# Nanobody mutations against a HicB-like antitoxin domain

The target is a HicB-like antitoxin domain-containing protein from the Patescibacteria group.

Target sequence: MVISKPSQIKLSVSITKQGKRYVAYSPALDFVTSGRSETEARKRFAEGVLLFLEGLEEMGTTEEVLKSLGWERERKQWQPPKIVSHSSMSLRIPVAV

Starting nanobody, numbered sequentially like the target: QVQLVETGGGLVQAGGSLRLSCAASGSTDDIKEMGWFRQAPGKEREFVATIFIRRGSTYYADSVKGRFTISRDNGKNMVYLQMHSLKPEDTAIYYCAALVISLGRNPSVKAYWGQGTQVTVSS

All structures and binding effects here are computed estimates that only experiments could confirm.

## 1. Positions 52 and 111

Should I expect p.Phe52Val/p.Ala111Leu to boost binding over the starting design, the first parent?

No, a decline is predicted, and the parent stays. In CDR2, the binder's Phe52 rests against the target's Phe52, Leu56 and Val65, whereas the shorter valine reaches only Val65. In CDR3, Leu111 adds target Met59 to alanine's contact with Glu58, but binder Ala97 loses Met59. Poorer coverage of the hydrophobic patch may explain the decline, though neither mutation is tested alone.

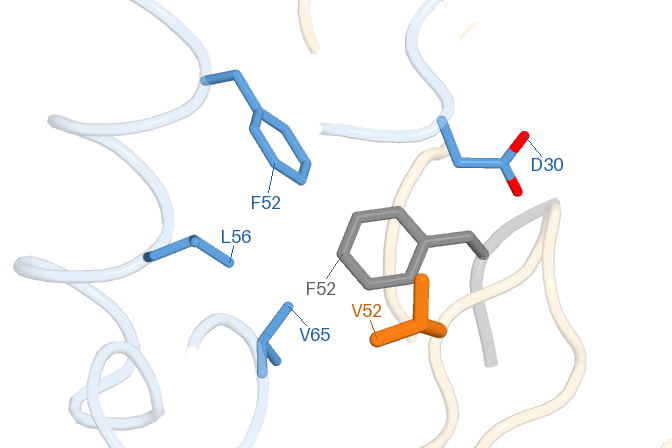
Close-up of p.Phe52Val with target Asp30, Phe52, Leu56 and Val65, showing the old side chain in gray, the new one in orange and target residues in blue. In every panel, a dashed line is a polar contact in that particular model; the text counts only contacts that most of the models share.

## 2. Positions 97, 101 and 108

Is the nanobody a worse binder after p.Ala97Phe/p.Ile101Thr/p.Ser108Ala than the parent is?

Yes, it is predicted to bind far worse and is set aside. In the parent's CDR3, Ala97 meets target Met59, Ile101 covers Leu51 and Phe52, and Ser108 grazes Leu51. The mutant cannot be placed reliably on the target, so its contacts are unknown. Crowding at 97 and a more polar side chain at 101 are both plausible causes.

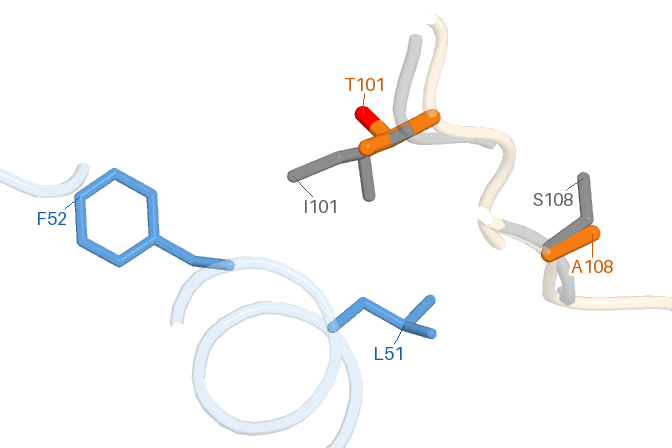
Close-up of p.Ile101Thr/p.Ser108Ala with target Leu51 and Phe52.

## 3. Position 98

Relative to the parent, would p.Ala98Trp be expected to raise or lower binding?

Lower it, most likely, so alanine stays. Ala98 in CDR3 only brushes target Met59, and tryptophan finds no lasting contact. Binder Glu33 and Thr50 stop packing against target Thr61, while Phe37 starts. The bulky ring may disturb how the binder sits without adding anything itself.

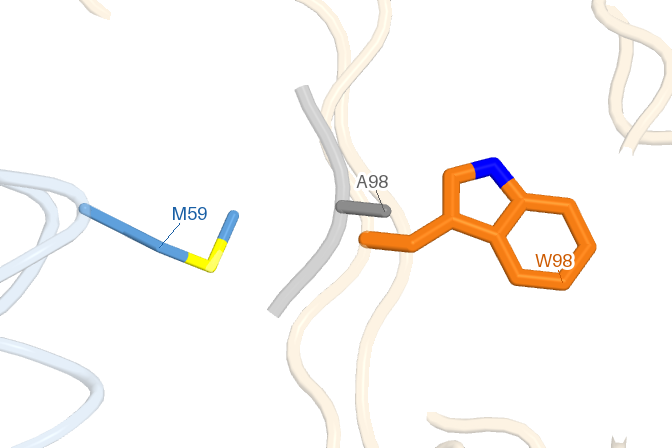
Close-up of p.Ala98Trp with target Met59.

## 4. Positions 57, 99 and 107

Hypothetically, would p.Ser57Thr/p.Leu99Ile/p.Pro107Leu make binding worse or better?

Much worse, by prediction, and the parent is kept. Thr57 in CDR2 preserves serine's hydrogen bond to target Asp30. In CDR3, Ile99 keeps leucine's partners, Gly55 and Met59, and Leu107 lies against Glu47 and Leu51, where proline only skims Leu51. Packing on target Thr61 again shifts from binder Glu33 and Thr50 to Phe37. These contacts do not explain so large a drop.

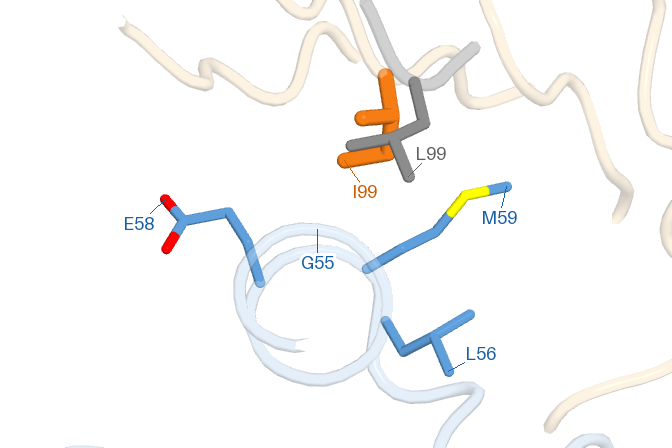
Close-up of p.Leu99Ile with target Gly55, Leu56, Glu58 and Met59.

## 5. Position 59

What is the predicted consequence of p.Tyr59Trp for target engagement?

Probably weaker engagement, so tyrosine remains. The binder's Tyr59, in CDR2, lies against Val65 and Ser68 on a target helix. Tryptophan gives up both and meets Glu64 instead, suggesting that the larger ring cannot occupy the same spot.

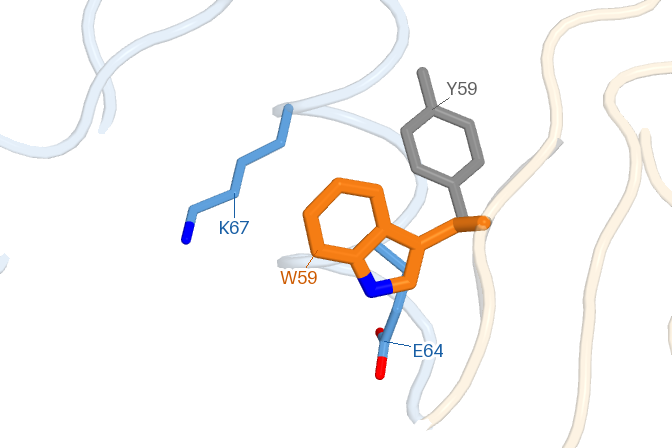
Close-up of p.Tyr59Trp with target Glu64 and Lys67, the old binder laid onto the new pose.

## 6. Position 97

What binding outcome is expected for p.Ala97Leu relative to the parent?

Binding is likely impaired, and the mutant is dropped. Leucine at the base of CDR3 touches target Met59, just as alanine does. Binder Phe37 gains Thr61 and Ala111 gains Met59, so the contacts offer no obvious cause. Together with the earlier mutant carrying Phe97, this suggests little room for bulk here.

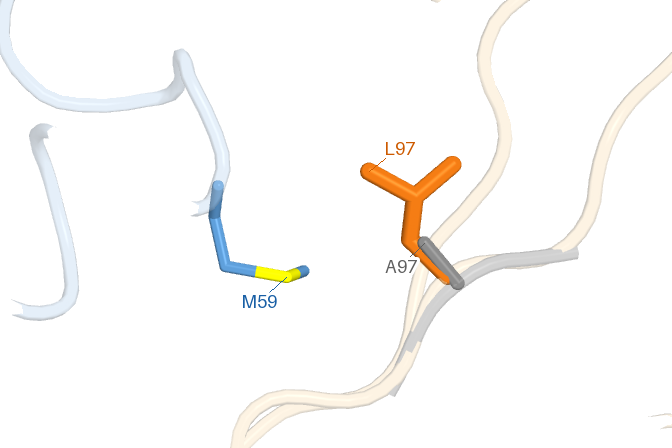
Close-up of p.Ala97Leu with target Met59.

## 7. Positions 33 and 108

Should I expect p.Glu33Leu/p.Ser108Gly to boost binding?

No, expect essentially no change, and the parent stays. Glu33 in CDR1 sits against target Met59 and Thr61 and hydrogen-bonds to the latter. Leucine cannot make that bond and contacts target Phe52 instead. Gly108, like serine, hardly reaches Leu51. Elsewhere, binder Leu99 gains target Phe52, while Phe47 and Thr50 lose Thr61. New hydrophobic contacts may roughly offset the losses.

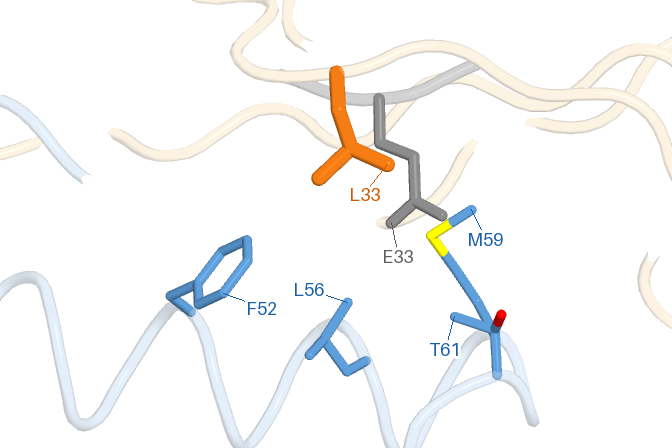
Close-up of p.Glu33Leu with target Phe52, Leu56, Met59 and Thr61.

## 8. Positions 55 and 111

Is the nanobody a worse binder after p.Arg55Trp/p.Ala111Tyr than the parent is?

Yes, predicted binding is far worse, and neither mutation is kept. The parent's Arg55, in CDR2, lies against target Tyr25 and forms a salt bridge with Asp30, while Ala111 meets Glu58. No dependable bound arrangement emerges for the mutant. Tryptophan cannot supply the positive charge, and tyrosine may crowd position 111; either could be responsible.

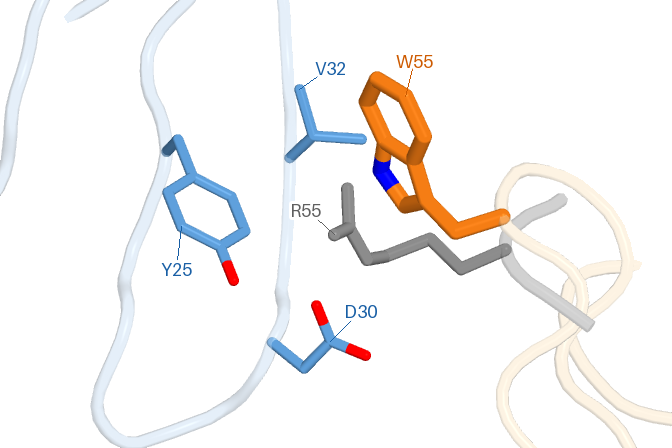
Close-up of p.Arg55Trp with target Tyr25, Asp30 and Val32.

## 9. Positions 54, 59 and 99

Relative to the parent, would p.Arg54Phe/p.Tyr59Leu/p.Leu99Ile be expected to raise or lower binding?

Lower it, most likely, leaving the parent in place. Phe54 in CDR2 retains arginine's contact with target Val32, Leu59 adds Glu64 to Val65 and Ser68, and Ile99 keeps Gly55 and Met59. However, binder Glu33 loses both its hydrogen bond and its packing with target Thr61, and Thr50 also lets go. That loosening may contribute, but cannot be traced to one mutation.

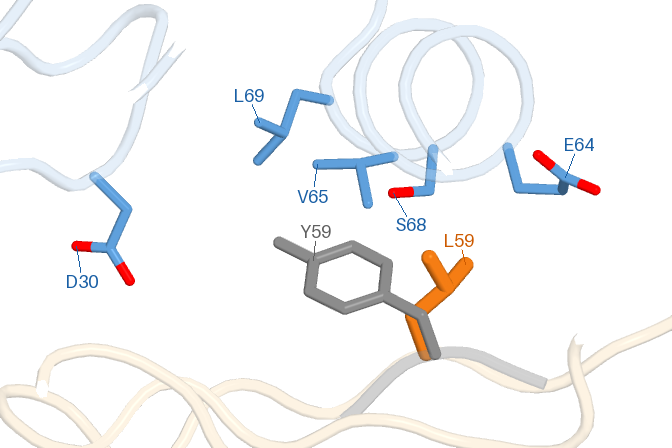
Close-up of p.Tyr59Leu with target Asp30, Glu64, Val65, Ser68 and Leu69.

## 10. Position 109

Hypothetically, would p.Val109Pro make binding worse or better?

Better, by prediction, and this mutant becomes the parent. Val109 in CDR3 touches target Leu51 and Glu54, while proline settles further along that helix, against Glu54, Gly55 and Glu58. Binder Leu99 gains Glu58, Pro107 gains Leu51 and Arg55 gains Val32, though Glu33 stops packing against Thr61. Proline restricts the backbone and may hold the loop in a shape that suits the helix, where Gly55 allows a close approach.

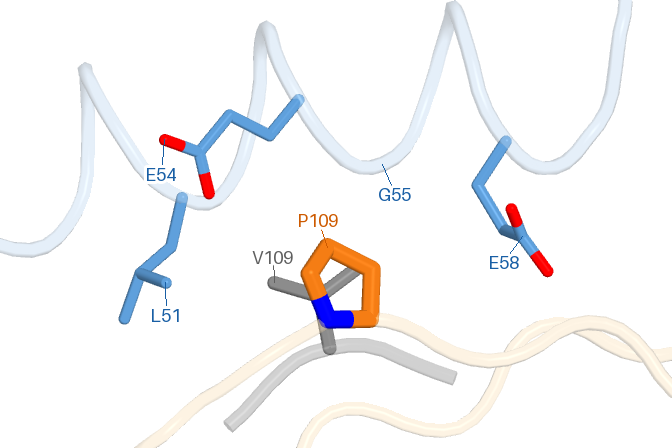
Close-up of p.Val109Pro with target Leu51, Glu54, Gly55 and Glu58.

## 11. Positions 98 and 111

What is the predicted consequence of p.Ala98Glu/p.Ala111Glu for target engagement?

Probably much weaker engagement, so both alanines stay. In the parent, Ala98 grazes target Met59, while Ala111 touches Glu58 and Met59 and hydrogen-bonds to Glu58 through its backbone. The mutant's position on the target is too uncertain to read. Longer side chains may not fit, and their negative charges could also repel this acidic stretch.

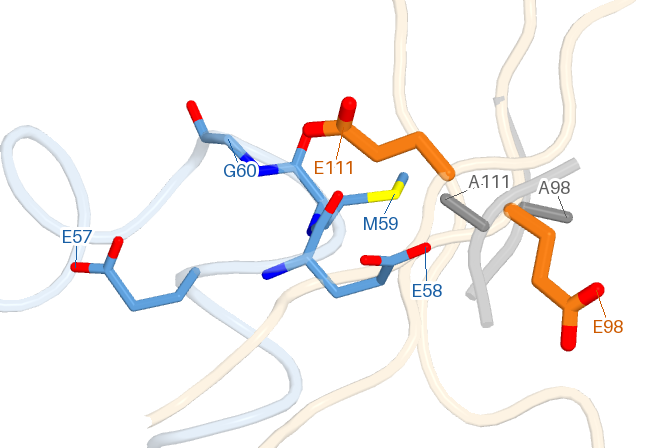
Close-up of p.Ala98Glu/p.Ala111Glu with target Glu57, Glu58, Met59 and Gly60, the mutant laid onto the parent's pose.

## 12. Position 33

What binding outcome is expected for p.Glu33Gln relative to the parent?

Binding is likely comparable, and the parent is retained. Glutamine keeps glutamate's contact with target Met59 and its hydrogen bond to Thr61, while binder Ala97 loses Met59. The negative charge therefore seems dispensable at this CDR1 position.

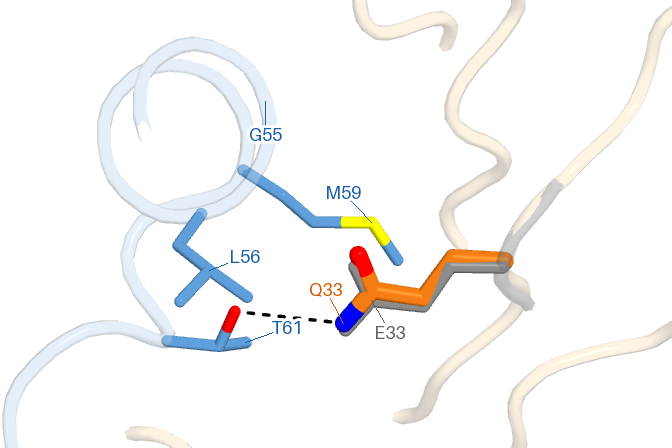
Close-up of p.Glu33Gln with target Gly55, Leu56, Met59 and Thr61.

## 13. Positions 33 and 59

Should I expect p.Glu33Tyr/p.Tyr59Gln to boost binding?

No, expect a steep decline; the parent stays. Tyr33 retains target Met59 and the Thr61 hydrogen bond, and adds Phe52 and Leu56. Gln59 holds Val65 and Ser68 but loses Leu69, which tyrosine reaches in this parent. The binder's Phe52 also loses Leu56, Thr50 loses Thr61 and Arg55 loses Val32. The new ring may displace its neighbors, or glutamine may cover the helix poorly.

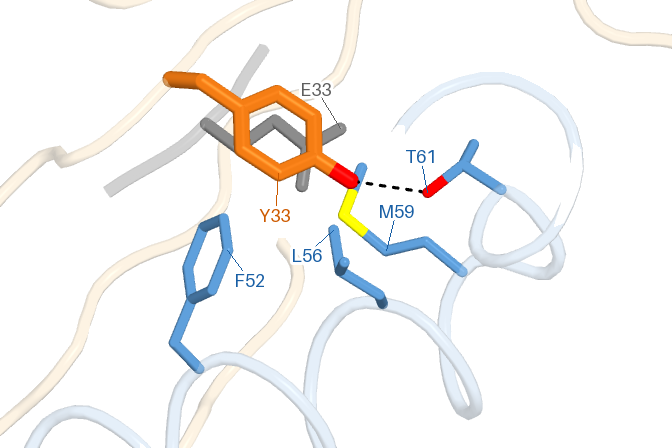
Close-up of p.Glu33Tyr with target Phe52, Leu56, Met59 and Thr61.

## 14. Positions 52 and 101

Is the nanobody a worse binder after p.Phe52Met/p.Ile101Phe than the parent is?

No, it is predicted to bind better and becomes the new parent. Met52 gives up target Leu56 but, unlike the earlier valine, keeps both Phe52 and Val65. Phe101 spans target Leu51 and Phe52, where this parent's isoleucine reaches only Leu51. Binder Leu103 gains Arg44 and Glu47, and Glu33 regains its packing on Thr61. Flexible methionine and a broad ring may share the hydrophobic patch well, though their contributions cannot be separated.

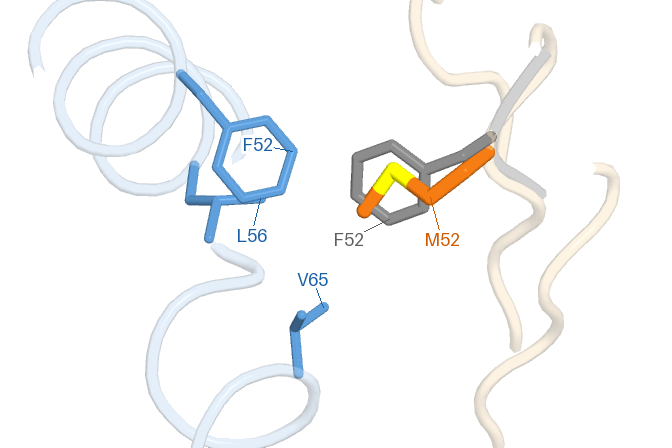
Close-up of p.Phe52Met with target Phe52, Leu56 and Val65.

## 15. Position 101

Relative to the parent, would p.Phe101Leu be expected to raise or lower binding?

Lower it, most likely, so phenylalanine stays. Leucine still touches target Leu51 and Phe52 and even adds Phe31. However, binder Ser57 loses its hydrogen bond to Asp30, which Arg54 now engages in a salt bridge, while Leu99 loses Glu58 and Leu103 loses Arg44. The aromatic ring appears to support the surrounding interface better.

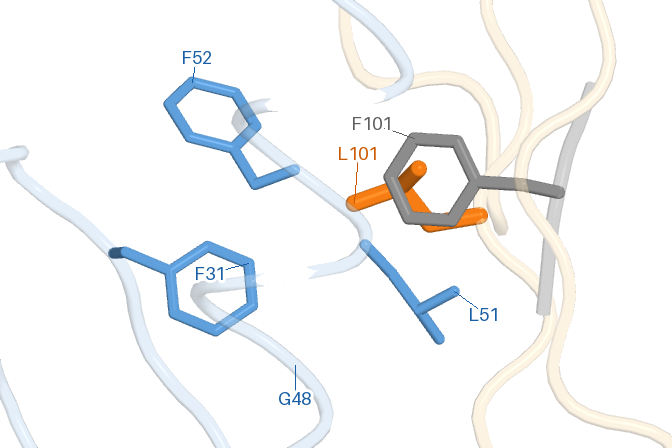
Close-up of p.Phe101Leu with target Phe31, Gly48, Leu51 and Phe52.

## 16. Positions 32, 33 and 107

Hypothetically, would p.Lys32Asn/p.Glu33Gln/p.Pro107Arg make binding worse or better?

Better, by prediction, and all three mutations are kept. Neither lysine nor asparagine at CDR1 position 32 holds on to the target. Gln33 preserves glutamate's contacts with target Met59 and Thr61, and Arg107, like proline, only skims Leu51. The backbone of binder Gly104 gains a hydrogen bond to Glu47, while Leu103 loses Leu51 and Ala111 loses Met59. Since p.Glu33Gln alone made little difference earlier, the gain may involve the other mutations, perhaps through loop shape or a positive charge near the acidic helix.

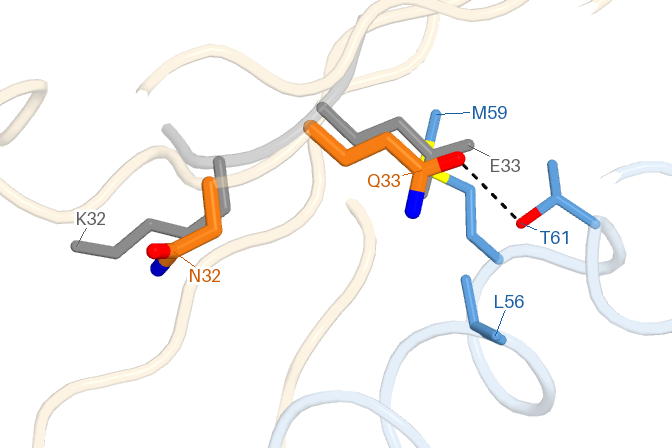
Close-up of p.Lys32Asn/p.Glu33Gln with target Leu56, Met59 and Thr61.

## What this target wants

The best design overall carries p.Lys32Asn/p.Glu33Gln/p.Phe52Met/p.Ile101Phe/p.Pro107Arg/p.Val109Pro. It has a confidently modelled interface and is predicted to bind far better than the start.

Final sequence: QVQLVETGGGLVQAGGSLRLSCAASGSTDDINQMGWFRQAPGKEREFVATIMIRRGSTYYADSVKGRFTISRDNGKNMVYLQMHSLKPEDTAIYYCAALVFSLGRNRSPKAYWGQGTQVTVSS

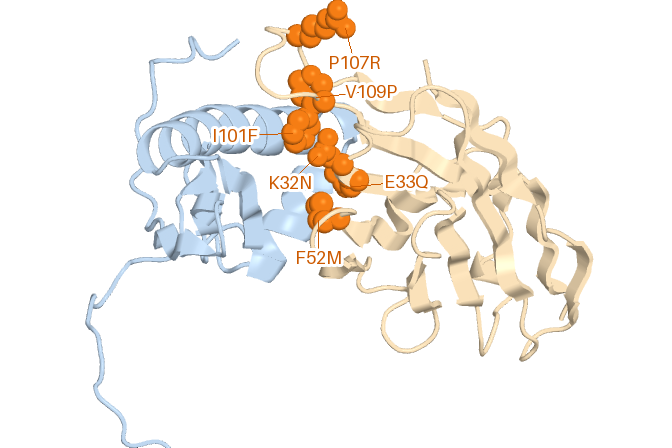
The whole final complex, with the target in pale blue, the binder in pale orange and side chains that differ from the start as orange spheres.

The predictions favor hydrophobic coverage of the target's helices. Binder Phe101 covers Leu51 and Phe52, the long Met52 bridges Phe52 and Val65, and Tyr59 lies along Val65, Ser68 and Leu69. Leu99 and the rigid Pro109 close around Gly55, while framework Phe37 and Phe47 sit against Thr61.

Polar contacts border this core. Binder Arg55 offers a positive charge and Ser57 a hydroxyl to target Asp30, while Arg54 bonds to the backbone of Val32. Gln33 hydrogen-bonds to Thr61, although that position tolerates some variety. In CDR3, Ser108 bonds to target Glu54, and the backbones of Gly104 and Ala111 bond to Glu47 and Glu58.

The predictions argue against bulk at binder positions 97 and 98, tryptophan at 59, and leucine in place of Phe101. On evidence from combined mutations only, they also discourage enlarging Ala111, shortening residue 52 to valine, replacing Leu99 with isoleucine, removing Arg55's charge, or placing acidic side chains near target Glu58. Extra contacts alone are a poor guide, since several mutants add them and are still predicted to bind worse.